A binder for this site on a Sel1 repeat family protein from Reyranella soli has to cover a largely helical surface on which nonpolar side chains lie close to acidic and basic ones. The chemical problem is to bury the former without leaving the latter short of water or a polar partner. The starting design is a 67-residue minibinder with two helices joined by a loop.

Target sequence: MVPMRMFRTIASGLAIGLTSPAVAQTLEDAAARIRPLAEQGQARWQNMLGTCYESGIGGVSQDYAEALKWFRKAAEQGYGDAFANMADLYAGGHGVPQNYVLAYMYVELASAQHAETQILKMTRAVVLKKVTNAQIVEAKRLAAQCLSANFKGCEKM

Starting binder sequence: MTKEEKKDELKLRIFRLFQFIKDVMQLEYASSPLSGDDPGLSPEELKKEMEELEKAFDKVMDAIEKD

All structures and binding outcomes here are computed, and none has been measured. Each mutant is made from the best design so far and compared with it. Replacements are always in the binder, and target residues are labelled as such.

## Mutant 1: L10A+F15Q+L34E

Given L10A+F15Q+L34E, the mutant is expected to bind about as well as the starting design. A10 still meets target V2, and Q15 lies against target Q118, I119 and M122 as F15 did, suggesting that this patch does not require an aromatic ring. In the loop, E34 gives up the contacts of L34 with target R33, I34 and W45, at no evident net cost. The starting design is retained.

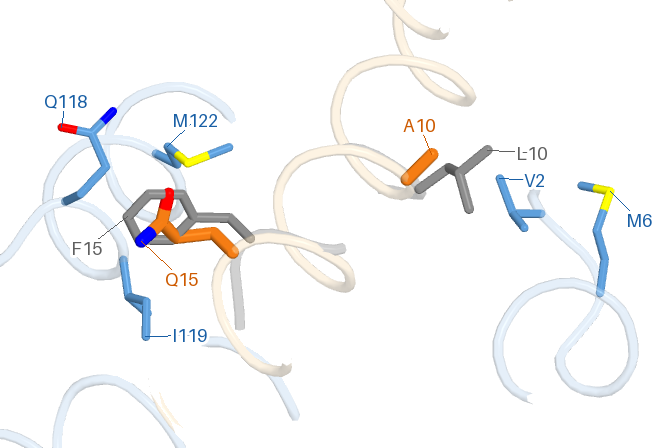
F15Q and L10A near target V2, Q118, I119 and M122, with old side chains in gray, new ones in orange and target residues in blue. Each close-up shows one of several predicted models, with close polar atoms joined by dashes; the discussion ignores those that don't recur across predictions.

## Mutant 2: F18D+F20P

Modelling indicates that F18D+F20P weakens the interface. In the starting design, F18 covers target L14, and F20 sits among target M48, T51, C52 and I57. The mutant cannot be placed reliably, so its contacts are unknown. A charge facing leucine and a proline within the first helix are both plausible causes, and neither replacement is kept.

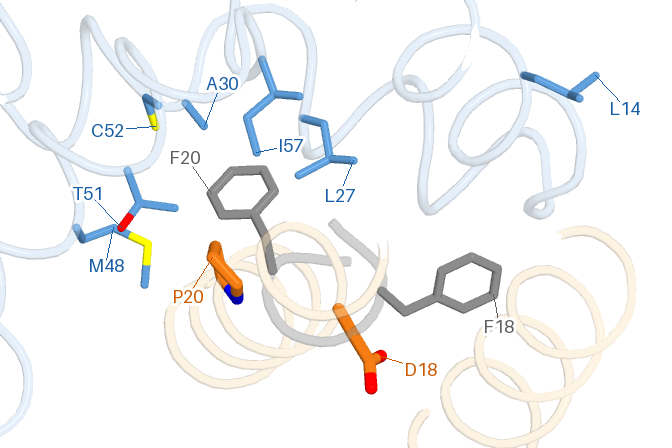
F20P and F18D with target L14, M48, T51, C52 and I57.

## Mutant 3: L10I+L17I

The L10I+L17I mutant and the best design so far are predicted to bind about equally. I10 only grazes target V2, and I17 keeps target F7 but loses target A11. Elsewhere, binder V24 leaves target T26, and binder E49 loses its hydrogen bond to the backbone of target S20. Both replaced side chains stay nonpolar, which may explain the tolerance, but neither is adopted.

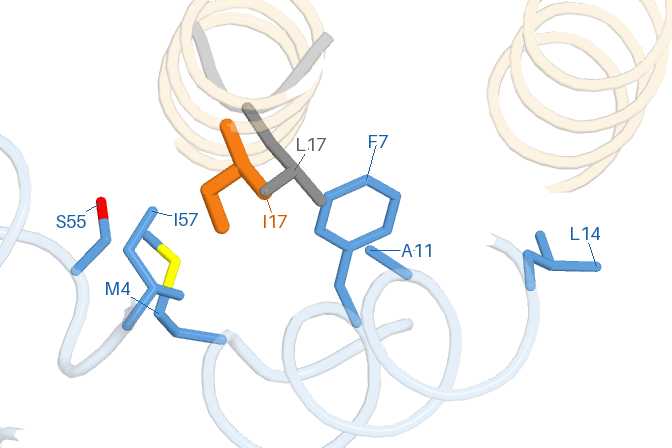
L17I among target F7, A11, L14 and I57.

## Mutant 4: I21T+G36D

Consider I21T+G36D, which is predicted to improve binding. The smaller T21 retains contact with target L27, while loop position 36 has no lasting partner before or after. Binder F20, V24 and L27 newly reach target I34, A30 and L37, respectively, although binder E28 loses its hydrogen bond to target T26. The helix may settle better against this nonpolar surface, but the gain cannot be assigned to either replacement. Both are carried forward.

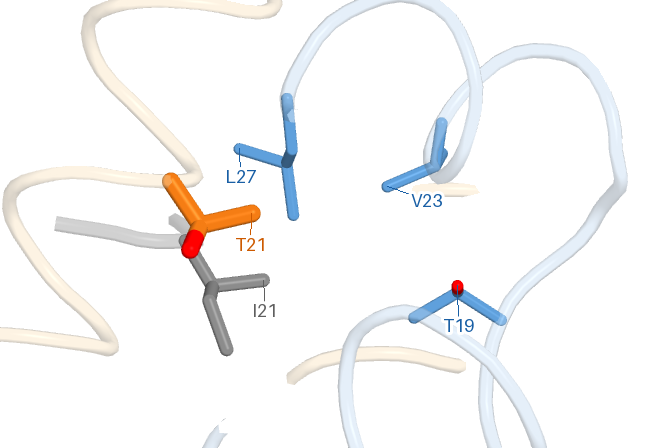
I21T beside target T19, V23 and L27.

## Mutant 5: R16K

Predicted binding under R16K is improved. Like arginine, lysine forms salt bridges with target E54 and D88 and a hydrogen bond to target N85. Binder D23 gains contact with target W45, and binder R13 loses its salt bridge with target E54. The compact ammonium group may fit this acidic site better, though the unchanged partners at position 16 do not explain the gain. K16 is carried forward.

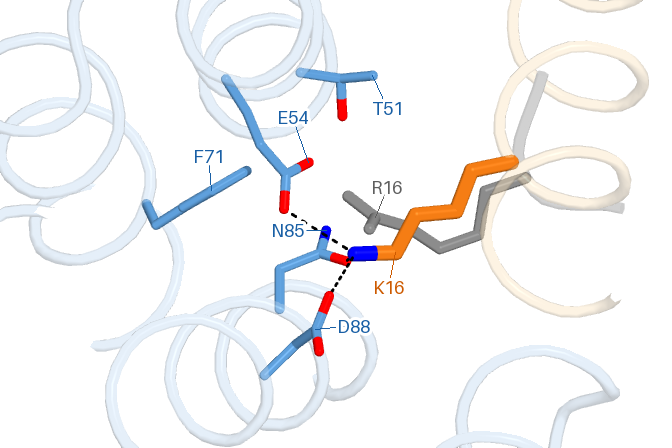
R16K with target E54, N85 and D88.

## Mutant 6: D23Q+L27V+V60T

For binding, D23Q+L27V+V60T is predicted to be detrimental. Q23 keeps target M48 but loses target W45 and the salt bridge that D23 made with target R44. The shorter V27 touches target W45 but no longer target L37. On the second helix, T60 trades nonpolar contact with target I10 for a hydrogen bond to the backbone of target A15, and the binder moves on the target. Lost charge pairing and reduced burial could both contribute, and the mutant is set aside.

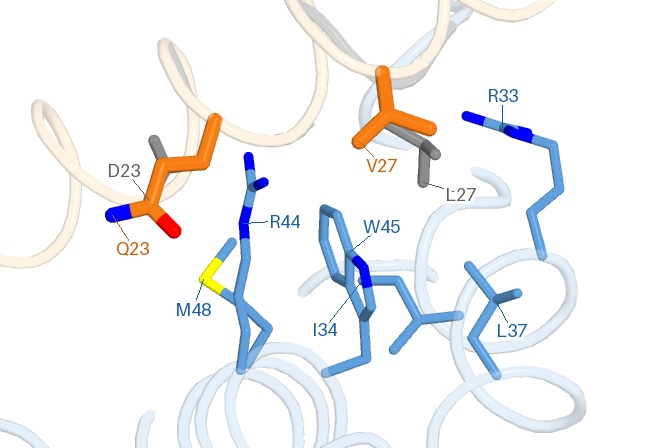
D23Q and L27V near target L37, R44, W45 and M48.

## Mutant 7: E4Y+Y29F

Given E4Y+Y29F, the mutant is expected to fall short of the best design so far. E4 only brushes target K129, and Y4 finds no regular partner. F29 rests against target V23 and T26 but lacks the hydrogen bonds of Y29 to target T26 and the backbone of target A22. The missing hydroxyl is a likely cause, although it is not tested alone. E4 and Y29 stay.

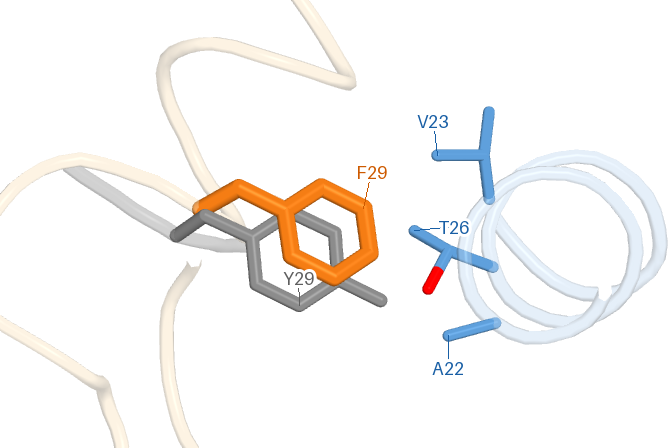
Y29F beside target A22, V23 and T26.

## Mutant 8: F15E+E28Q+S31L

Modelling indicates that F15E+E28Q+S31L strengthens the interface. E15 keeps the contacts of F15 with target Q118, I119 and M122. Q28 meets target V23, giving up target T26 and the salt bridge of E28 with target R33. Where S31 had no consistent partner, L31 lies against target R33, I34 and W45, and its backbone hydrogen-bonds to target R33. This added burial is an appealing explanation, but the binder also repositions and no replacement is isolated. All three are carried forward.

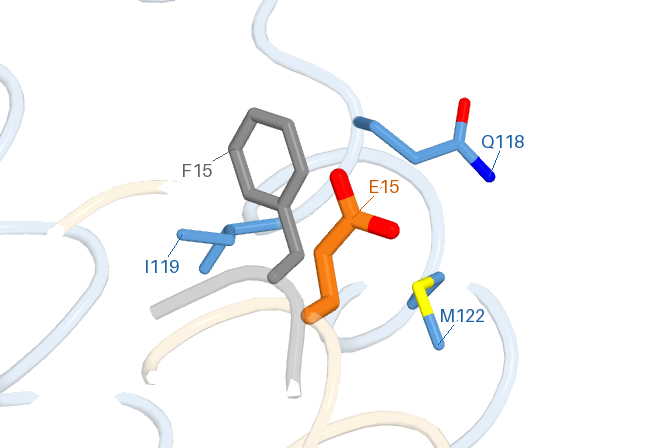
F15E against target Q118, I119 and M122.

## Mutant 9: E9Q+L34S

The E9Q+L34S mutant is predicted to bind more weakly than the best design so far. E9 only skims target M1 and H94, as L34 does target A22 and V23, and neither new side chain holds a contact. The cost may be indirect, since in the loop S32 loses target V23 and its hydrogen bond to target T26, and P33 loses target A22. Neither replacement is kept.

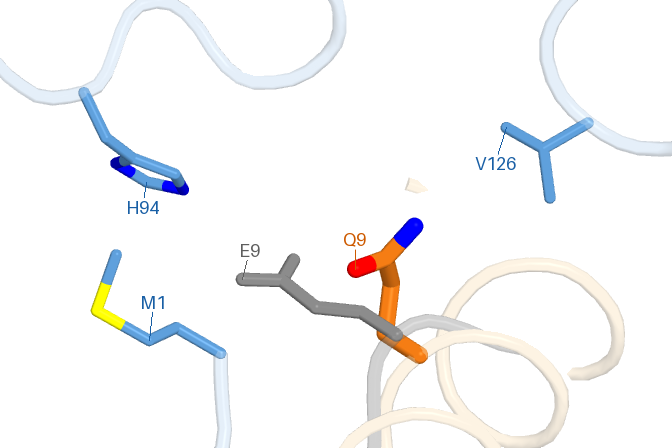
E9Q near target M1, H94 and V126.

## Mutant 10: F20Y+S32A

Consider F20Y+S32A, which is predicted to worsen binding greatly. Y20 forms hydrogen bonds to the backbone of target L27 and G58 but loses target I34 and M48, and the binder sits differently. A32 lacks both the contact of S32 with target V23 and its hydrogen bond to target T26. Adding a hydroxyl to a nonpolar pocket and removing one from the loop could each be costly. The pair is discarded.

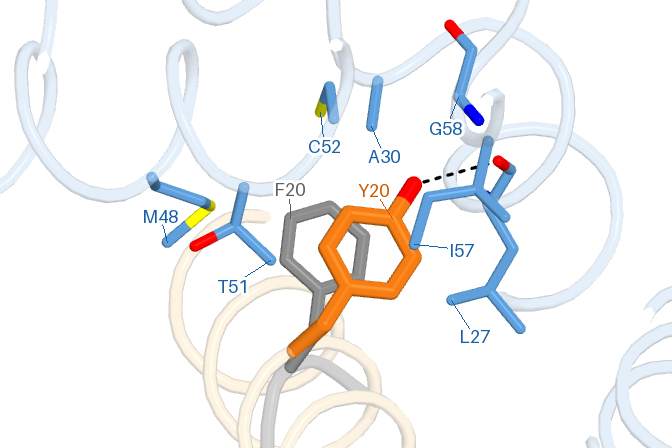
F20Y among target L27, A30, M48, T51, C52, I57 and G58.

## Mutant 11: L31Y

Predicted binding under L31Y is severely impaired. Tyrosine keeps only target W45, losing target I34 and the contact and backbone hydrogen bond with target R33. The binder is displaced, with L17, M25 and A30 leaving target I10, L18 and W45, respectively. The rigid ring is probably too large for the space that leucine fills, and L31 stays.

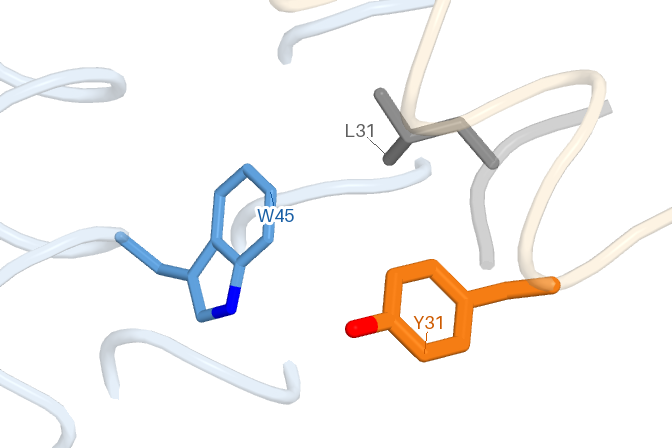
L31Y beside target W45, with the old binder superimposed on the new pose.

## Mutant 12: P33Y+G40V

For binding, P33Y+G40V is predicted to be strongly detrimental. Y33 keeps neither of the contacts of P33 with target A22 and R33. V40 does reach target A22, where G40 only grazed target S20 and V23, but binder L31 loses target I34 and binder S32 loses target V23. Proline restricts the backbone and glycine permits unusual turns, so replacing both may reshape the loop. The mutant is dropped.

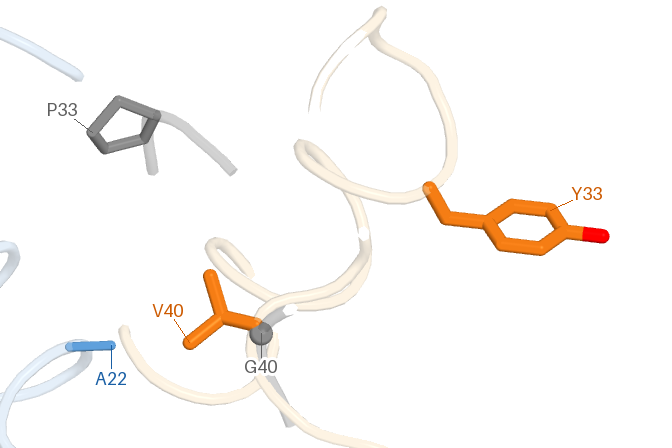
P33Y and G40V near target A22, with the old binder superimposed on the new pose.

## Mutant 13: E9L+R13Q

Given E9L+R13Q, the mutant is expected to fall far short of the best design so far. L9 gains target V126, and Q13 still meets target F7, so the local contacts do not explain the size of the drop. Further along the helix, K16, F20 and L27 lose close contact with target E54, I34 and M48, respectively, which suggests poorer overall seating. Neither replacement is kept.

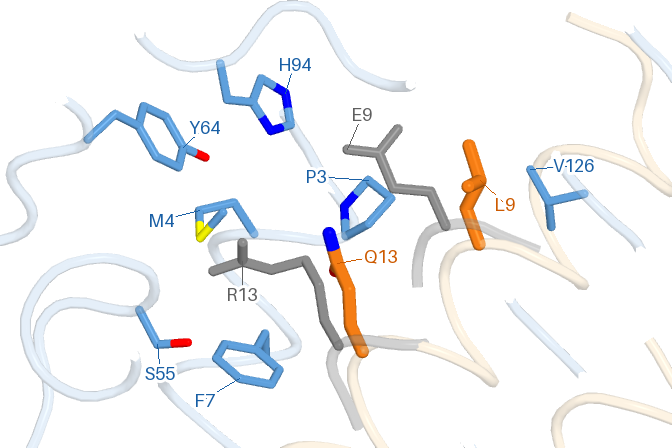
R13Q and E9L near target F7, Y64, H94 and V126.

## Mutant 14: S32G

Modelling indicates that S32G alone greatly weakens the interface. Glycine loses the contact with target V23 and the hydrogen bond to target T26, while binder I14, K16 and F20 lose close contact with target F7, E54 and I34, respectively. Serine probably anchors the start of the loop and thereby helps position the helix. Loss of its hydroxyl may also account for the result of F20Y+S32A, leaving the effect of Y20 unresolved. S32 stays.

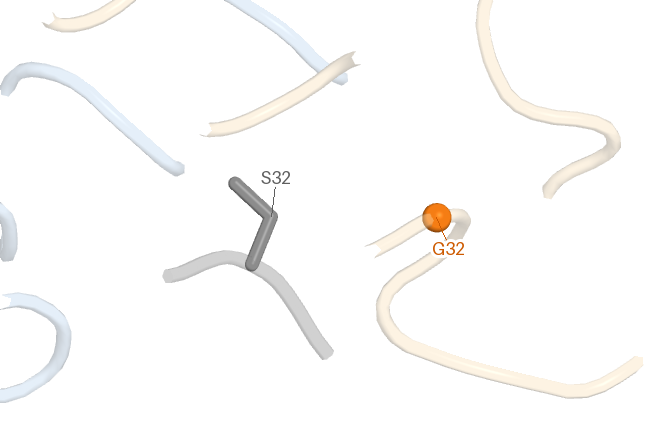
S32G, with the old binder superimposed on the new pose and no target residue near enough to be drawn.

## Mutant 15: L27F+A56K

The L27F+A56K mutant is predicted to bind more tightly than the best design so far. F27 keeps target R44 and W45, both chemically suitable neighbours for an aromatic ring, but loses target M48. On the second helix, K56 only brushes target G13, L14 and I16. Binder L17 and F18 gain target I57 and I10, respectively, while binder L31 loses its backbone hydrogen bond to target R33. Better nonpolar packing may underlie the gain, though the replacements are not separated. Both are carried forward.

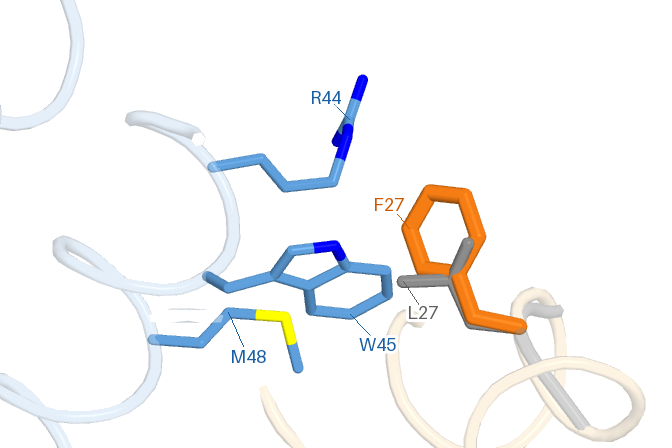
L27F with target R44, W45 and M48.

## Mutant 16: F18K

Consider F18K, which is predicted to worsen binding. F18 covers target I10 and L14, whereas lysine holds neither, and binder L17 and T21 also lose target I10 and L14, respectively. This patch appears to favor a nonpolar side chain over a charge, consistent with the result of F18D+F20P. F18 is retained.

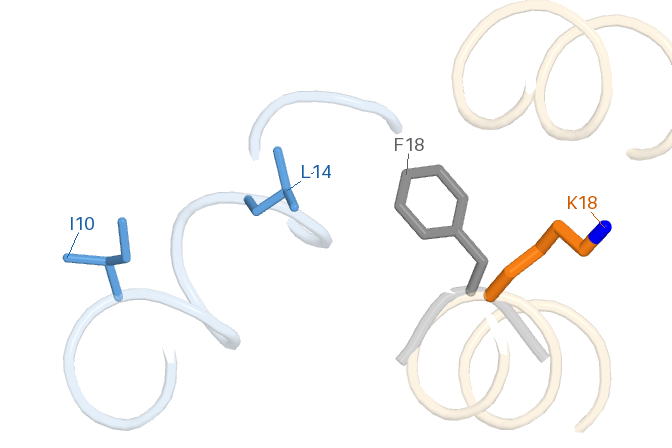
F18K beside target I10 and L14.

## Mutant 17: E9A+R13E+D23S

Predicted binding under E9A+R13E+D23S is impaired. A9 loses a marginal contact with target H94, and S23 keeps target M48. E13 touches target M4 and F7 but lacks the hydrogen bond of R13 to target Y64, while binder L17 loses target I10 and L14. Reversing the charge at position 13, near an acidic part of the target, may contribute, but it is not tested alone. The mutant is not adopted.

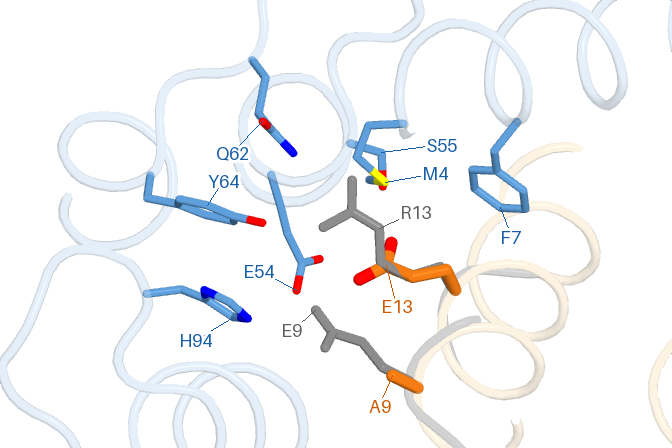
R13E and E9A near target M4, F7, E54, Y64 and H94.

## The final design and what the target favors

The best design overall is mutant 15, which carries F15E+R16K+I21T+L27F+E28Q+S31L+G36D+A56K. It is predicted to bind far better than the starting design, and its interface is modelled with confidence.

Final binder sequence: MTKEEKKDELKLRIEKLFQFTKDVMQFQYALSPLSDDDPGLSPEELKKEMEELEKKFDKVMDAIEKD

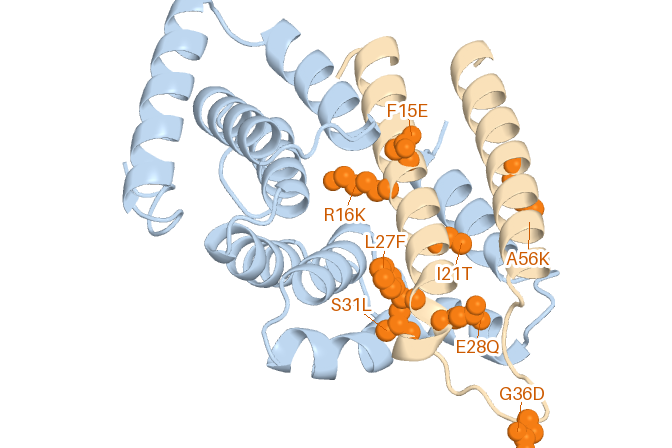
The final complex, with the target in pale blue, the binder in pale orange and side chains that differ from the start as orange spheres.

The predictions favor a first helix with a nonpolar core: L17 and F18 over target I10 and L14, and F20 among target A30, I34, M48, T51, C52 and I57. Toward its end, the best design places an aromatic ring at position 27 and leucine at 31 against target W45. Lysine is preferred to arginine at position 16, facing target E54, N85 and D88. Acidic E5 and D8 pair with target K130 and K129, although neither is varied, and position 15 accepts polar side chains.

In the loop, the predictions favor serine at position 32 for its hydrogen bond to target T26. The clearest changes to avoid are lysine at 18, tyrosine at 31 and glycine at 32. Evidence from combined replacements also argues, less firmly, against proline at 20 and for keeping E9, R13, D23, Y29, P33 and G40.